The surface that this binder covered in the model ran across a helix, several strands and the neighboring loops of a DUF1684 domain-containing protein from the Terrabacteria group. It offered a mixture of aromatic rings and charged side chains.

Here is the target: MARTQESAVARWRRDKDRYFESSPDAPVEGPFAGLTYYPEDGAYAVEALLEPFDPPQTVWLTTSAGDAQPYRRYGRATFTLAGRTLQLTLFVPAHLASGEPERFFIPFRDATSGTETYGAGRYLEAGAATGGRVTLDFNYAYHPFCAYSARYRCPLPPAENHLGVPIRAGERLPDAPREG

And here is the starting design, a minibinder of 64 residues: MERDIELPNGLLLRIVRDEENGLYYVMLFDVDDDGEFPVGYAVFKDPDDIPNEHLKEKVKDAFR

Co-folded model of the target and the binder:
């Protein structure tokens, strides 16, 4: 059979679904009912202005198990989404070397958390900054492993990363309420 | 210390031992020509605390 063209997001979703369905390493315990996503939407891939903190500070993010894990609080990313100016703080796991990070970890909550998406929030990662800017593509936002099993220990989004608006992109909970 | 394990369907499991902080990072990526795209992320103090037995064995074997 010839392969049809699919977007990078669609490929990512297909590969993730296959892993969750069939891999013995997957975090799902018991029957797997599939993963649910918002429709892919290019409006949720935004460019953010990154303002690094000088110096970045090590902070300890609380986990779902009540303990804490170290991250470097690297900087603030400012972006516009649907006419709203928003900010997210970007973190770097403590094990990565100092200097210019190649990847950022962005735990966040938004107005969908606890209704349309996992209540403790979601994760987004971003690549290296270029010219003081970083791309935030929320179509790749994903649920922490603890959304699938409470036995996993997951960093919780700090209050500064609680957005007051809905980010309707990326992974969501199944059986979402009917939208008006 | 870092170990990469290739999984089926273009996935990569990256296991990192952070000896300074006493942590194991377990990261799952979907890999294509454009790079690595995160699928999952978990951190543990002790590999014996990893809930999934297959994942636990991979983490323990990575740093034997």
């Amino acid at each position: 059979m010839a392969r049809t063209q699919e977007s990078a997001v669609a490929r990512w979703r297909r590969d993730k679904d296959r892993y969750f369905e069939s891999s013995p390493d997957a975090p799902v315990e018991g029957p797997f009912a599939g993963l649910t996503y918002y429709p892919e939407d290019g409006a949720y891939a935004v460019e953010a202005l990154l303002e690094p903190f000088d110096p970045p500070q090590t902070v300890w993010l609380t986990t779902s198990a009540g303990d804490a894990q170290p991250y470097r609080r690297y900087g603030r990313a400012t972006f516009t989404l649907a006419g709203r100016t928003l900010q997210l703080t970007l973190f770097v796991p403590a094990h990565l070397a100092s200097g210019e990070p190649e990847r950022f970890f962005i735990p966040f909550r938004d107005a969908t958390s606890g209704t349309e998406t996992y209540g403790a929030g979601r994760y987004l990662e971003a690549g290296a900054a270029t010219g003081g800017r970083v791309t935030l593509d929320f179509n790749y936002a994903y649920h922490p492993f603890c959304a699938y099993s409470a036995r996993y220990r997951c960093p919780l989004p700090p209050a500064e990363n609680h957005l007051g608006v809905p980010i309707r992109a990326g992974e969501r909970l199944p059986d979402a309420p009917r939208e008006g | 210390m870092e170990r990469d394990i290739e999984l089926p369907n273009g996935l990569l499991l990256r296991i990192v031992r952070d000896e300074e902080n006493g942590l194991y990072y377990v990261m799952l990526f979907d890999v294509d020509d454009d790079g690595e795209f995160p699928v999952g992320y978990a951190v543990f103090k002790d590999p014996d605390d990893i809930p999934n037995e297959h994942l636990k064995e991979k983490v323990k074997d990575a740093f034997r």

The structures and binding outcomes you will meet were all computed, not measured, so take them as plausible guesses from a structure prediction model. Each variant was built on the best design so far, the current lead, and compared with it.

## Pro38Gly

We began in the binder's fourth strand, where Pro38 rested against the target's Glu125 and Tyr142 and made a backbone hydrogen bond to Trp12. Our model estimated that Pro38Gly boosted binding, and this variant became the current lead.

Glycine kept the bond to Trp12 and added one to Glu125. Nearby, binder Val39 and Tyr41 gained backbone bonds to target Lys16 and Phe145. Removing the rigid ring probably let the strand settle closer.

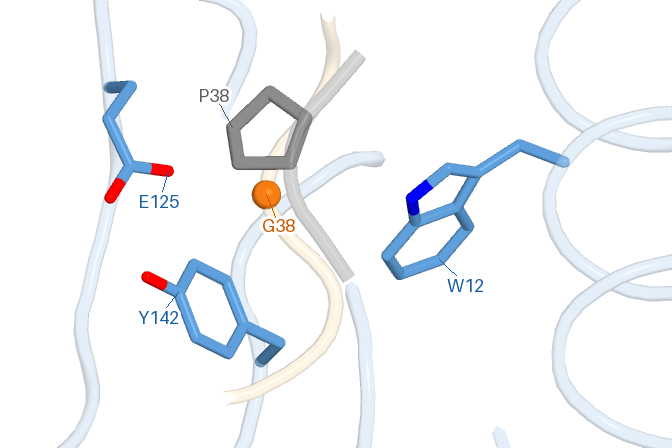
Pro38Gly beside target Trp12, Glu125 and Tyr142, with the old side chain in gray, the new in orange and the target's residues in blue. Here and below, any dashes link polar atoms that lie close in one sampled model; the text counts only contacts that most of the models share.

## Pro51Gln

Binder Pro51, in a loop, lay against the target's Arg151 and Tyr152. Pro51Gln was evaluated for its effect on binding, and the prediction was unfavorable.

Glutamine reached Arg151 but lost Tyr152, and the new backbone bonds to Lys16 and Phe145 disappeared. Proline may have both shaped the loop and given the tyrosine a surface to rest on.

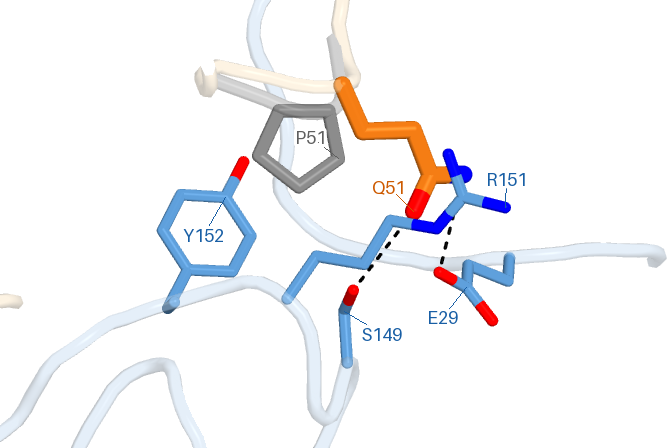
Pro51Gln with target Glu29, Ser149, Arg151 and Tyr152.

## Lys58Glu

In the binder's helix, Lys58 formed a salt bridge with target Asp25. Introduced into the current lead, Lys58Glu produced a predicted loss in binding.

Glutamate only grazed Asp25. Binder Leu55 picked up contacts there, but these apparently could not make up for trading an attractive charge for a repulsive one.

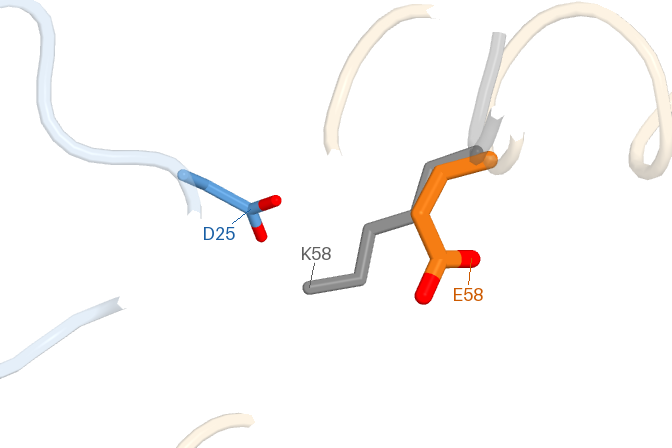
Lys58Glu with target Asp25.

## Gly38Leu

Binder Gly38 bonded through its backbone to target Trp12 and Glu125. Gly38Leu was expected to make the binder far inferior to the current lead.

Leucine pressed against Glu125 and Tyr142, but the bond to Trp12 went, as did the one between binder Tyr41 and target Phe145. The added bulk seems to have displaced the strand.

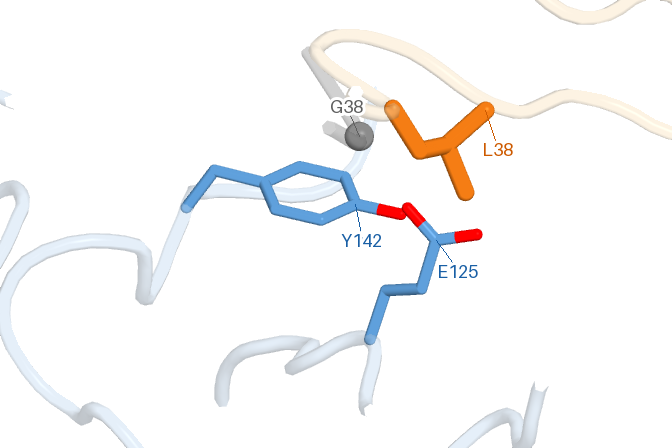
Gly38Leu with target Glu125 and Tyr142.

## Asn52Trp

Asn52, in a binder loop, touched target Asp25 and hydrogen-bonded to the backbone of Pro24 and Ala26. For Asn52Trp, the computed effect was strongly unfavorable.

Tryptophan spread across the target from Ala26 to Glu29 and bonded to Tyr152, yet gave up both of asparagine's backbone partners. A small, well-placed amide was presumably worth more than broad contact.

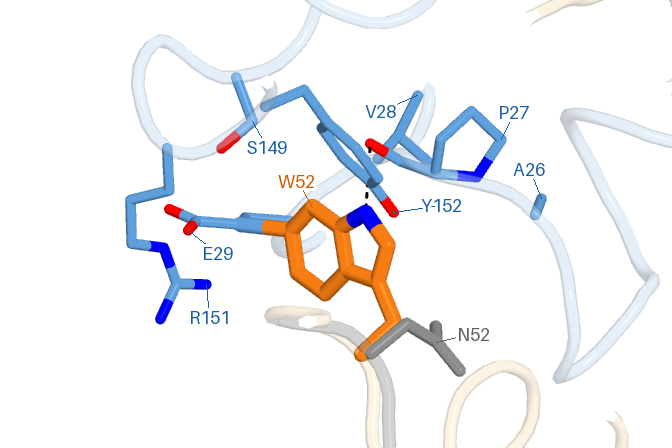
Asn52Trp with target Ala26, Pro27, Val28, Glu29, Ser149, Arg151 and Tyr152.

## Val39Ala

Back in the fourth strand, binder Val39 leaned on target Trp12 and Lys16, with a backbone bond to the lysine. Our model estimated that Val39Ala strengthened binding, so it was carried forward.

Alanine let go of Trp12 but retained both interactions with Lys16, while binder Asn9 reached target Tyr19 and binder Phe29 reached Glu125. A smaller side chain may have allowed a closer overall fit.

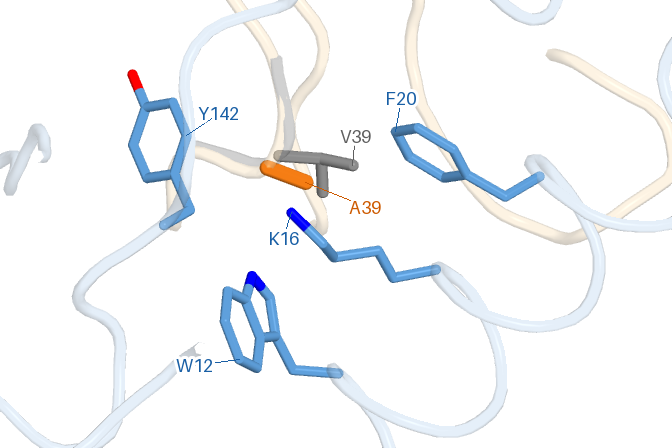
Val39Ala with target Trp12, Lys16, Phe20 and Tyr142.

## Ala39Leu

Binder Ala39 now touched target Lys16 and bonded to it through the backbone. When Ala39Leu was evaluated, the predicted effect on binding was unfavorable.

Leucine contacted both Trp12 and Lys16 but lost the hydrogen bond. Farther away, binder Asn9 and Leu28 parted from target Tyr19 and Phe145, which suggested that leucine was propping the surfaces apart.

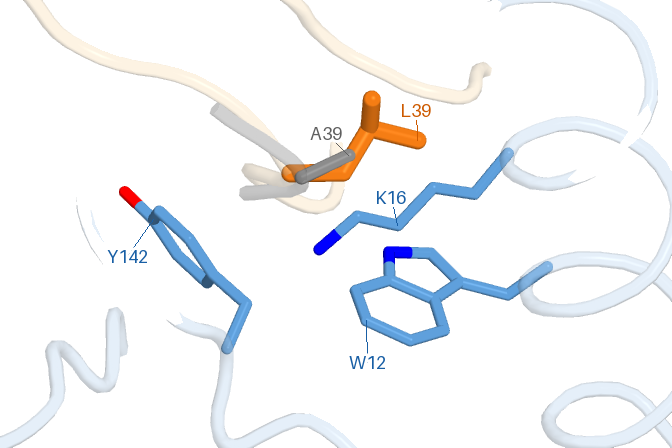
Ala39Leu with target Trp12, Lys16 and Tyr142.

## Ala39Glu

What about an acid in place of that alanine, next to target Lys16? Placed in the current lead, Ala39Glu produced a loss in modelled binding.

Glutamate kept the backbone bond and added a hydrogen bond to Trp12, but formed no salt bridge with Lys16. The same contacts with Tyr19 and Phe145 vanished, so size was again the likely problem.

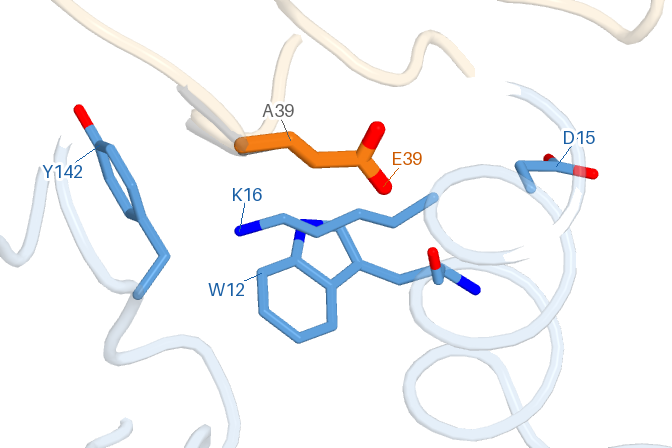
Ala39Glu with target Trp12, Asp15, Lys16 and Tyr142.

## Leu13Met + Val43Thr

Leu13, in the binder's second strand, just brushed target Asp25. Val43, in the fourth, touched target Gln69 and Arg153 and paired backbone to backbone with the arginine. Leu13Met + Val43Thr was predicted to make the binder superior to the current lead, and both replacements were kept.

Methionine settled against Asp25. Threonine preserved the backbone pairing and added hydrogen bonds to Gln69 and the Arg153 backbone. A hydroxyl on a valine-sized side chain plausibly suited those polar neighbors, but neither replacement was tried alone, so we could not divide the credit.

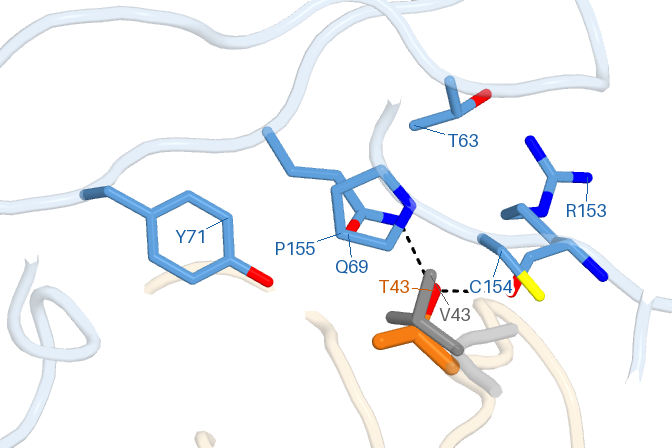
Val43Thr, one of the paired replacements, with target Thr63, Gln69, Tyr71, Arg153, Cys154 and Pro155.

## Ala39Lys

In the updated lead, binder Ala39 touched target Trp12 as well as Lys16, keeping its backbone bond to the latter. For Ala39Lys, the predicted effect was strongly unfavorable.

Lysine held those contacts and bonded to the Trp12 backbone, but binder Asn9 and Leu28 once more lost Tyr19 and Phe145. Crowding would fit every larger residue tried here, and a positive charge beside Lys16 may have added to the cost.

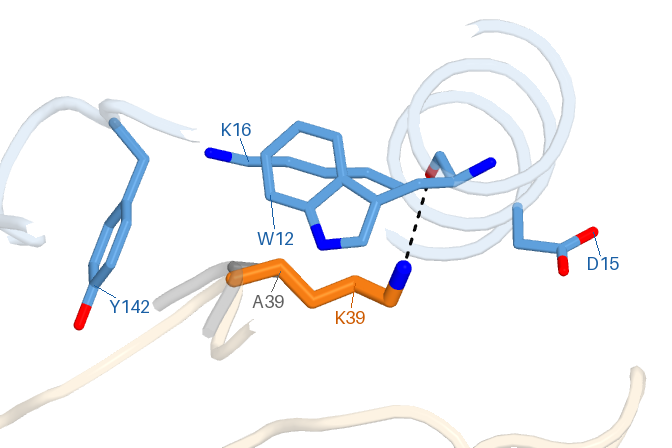
Ala39Lys with target Trp12, Asp15, Lys16 and Tyr142.

## Asp30Glu

Asp30, in the binder's third strand, formed a salt bridge with target Arg11 and lay against Trp12 and the like-charged Asp15. Our model estimated that Asp30Glu left binding about the same, and the lead stayed as it was.

Glutamate retained both the salt bridge and the awkward acidic neighbor. It gained close contact with Arg11 as binder Asp32 lost its own, probably an even exchange.

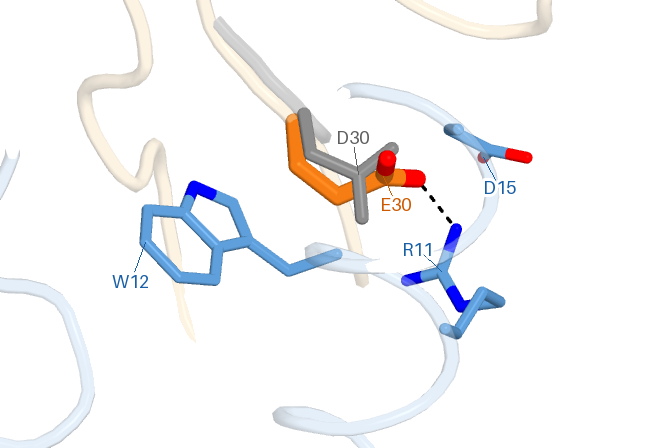
Asp30Glu with target Arg11, Trp12 and Asp15.

## Phe37His + Gly38Pro

In the fourth strand, binder Phe37 rested on target Tyr140, and Gly38 made a backbone bond to Trp12. Phe37His + Gly38Pro was assessed, and the forecast for binding was unfavorable.

Histidine still met Tyr140, and proline kept the Trp12 bond while touching Glu125 and Tyr142. However, binder Tyr41 lost its bond to target Phe145, and binder Ala42 left Tyr152. This agreed with the earlier preference for glycine, although histidine may also have contributed.

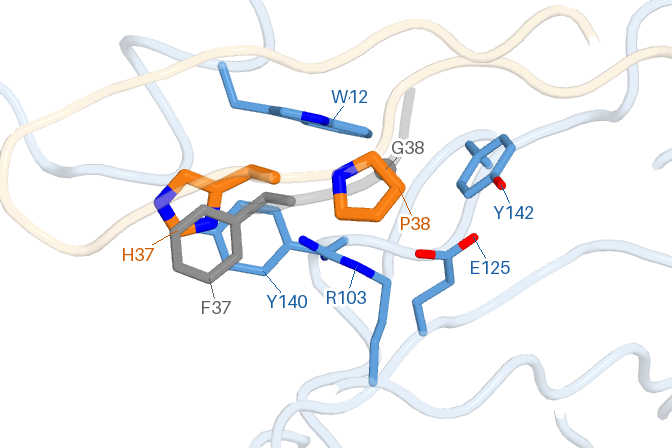
Phe37His + Gly38Pro with target Trp12, Arg103, Glu125, Tyr140 and Tyr142.

## Leu11Gln + Glu36Tyr

Leu11, in the binder's second strand, contacted target Asp15 and Tyr19, while Glu36, in the fourth, formed a salt bridge with target Arg103. Introduced together, Leu11Gln + Glu36Tyr produced a predicted drop in binding.

Glutamine kept only Asp15, and tyrosine swapped the salt bridge for a backbone hydrogen bond. Either the lost hydrophobic contact or the lost charge pairing could have been responsible.

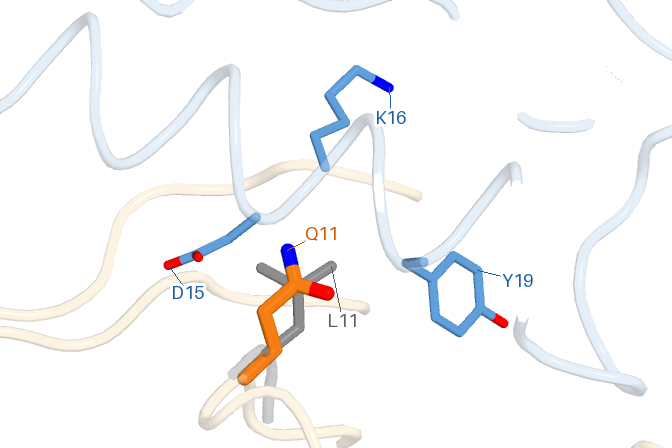
Leu11Gln, one of the paired replacements, with target Asp15, Lys16 and Tyr19.

## Asp32Asn

Asp32, in the binder's third strand, lay against target Arg11 in a salt bridge. Asp32Asn was expected to leave the binder on par with the current lead, and it was not carried forward.

Asparagine made only glancing contact with target Ala8 and Arg11. The salt bridge seemed dispensable, perhaps because binder Asp30 also paired with that arginine.

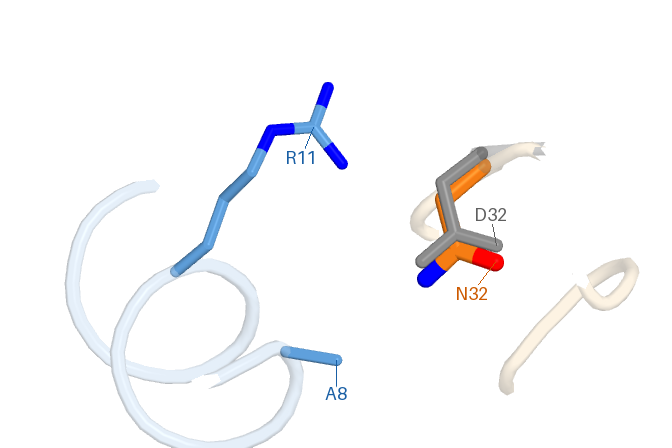
Asp32Asn with target Ala8 and Arg11.

## Tyr41Pro

Tyr41, in the binder's fourth strand, nestled among target Phe105, Tyr123, Tyr142 and Pro155, hydrogen-bonded to Tyr71 and paired with the Phe145 backbone. For Tyr41Pro, the computed effect on binding was strongly unfavorable.

Proline retained only Phe105 and Tyr123, and both hydrogen bonds were gone. With no aromatic ring, hydroxyl or backbone NH, it probably could neither fill the pocket nor support the strand's pairing.

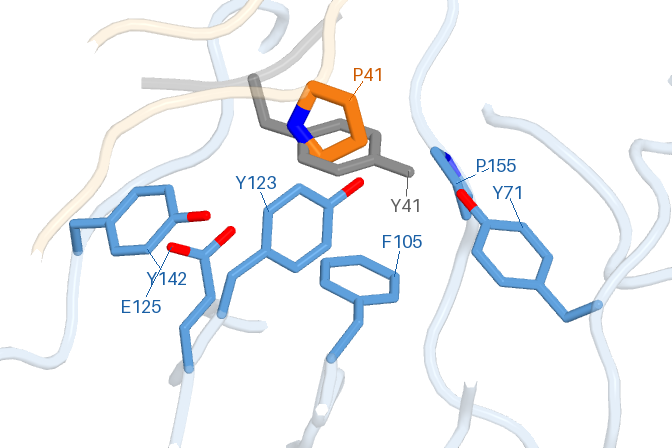
Tyr41Pro with target Tyr71, Phe105, Tyr123, Glu125, Tyr142 and Pro155.

## What this target wanted

The best design overall carried Leu13Met + Pro38Gly + Val39Ala + Val43Thr. It was predicted to bind far better than the starting design, with a confidently modelled interface.

Here is its sequence: MERDIELPNGLLMRIVRDEENGLYYVMLFDVDDDGEFGAGYATFKDPDDIPNEHLKEKVKDAFR

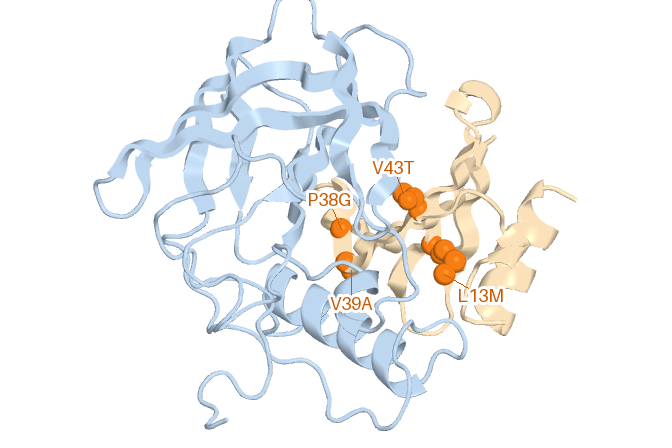
The whole final complex, with the target in pale blue, the binder in pale orange and the side chains that differ from the start as orange spheres.

Above all, the predictions favored a close fit of the binder's fourth strand: glycine at 38 and alanine at 39, where the backbone bonded to target Trp12 and Lys16, then tyrosine at 41 in the aromatic pocket. Threonine at 43, beside target Gln69 and Arg153, was favored jointly with methionine at 13.

Beyond that strand, they favored binder Pro51 against target Tyr152, a small amide at 52 to engage the target's loop backbone, and a positive charge at 58 facing target Asp25. Binder Leu11 and Glu36 looked worth keeping, though they were only changed together. Position 30 accepted either acid, and 32 tolerated a neutral amide.

The things to avoid, by these predictions, were larger side chains at binder positions 38, 39 and 52, proline at 41, glutamine at 51 and an acid at 58. Extra local contacts were a poor bargain when they came at the expense of backbone hydrogen bonds or the fit elsewhere.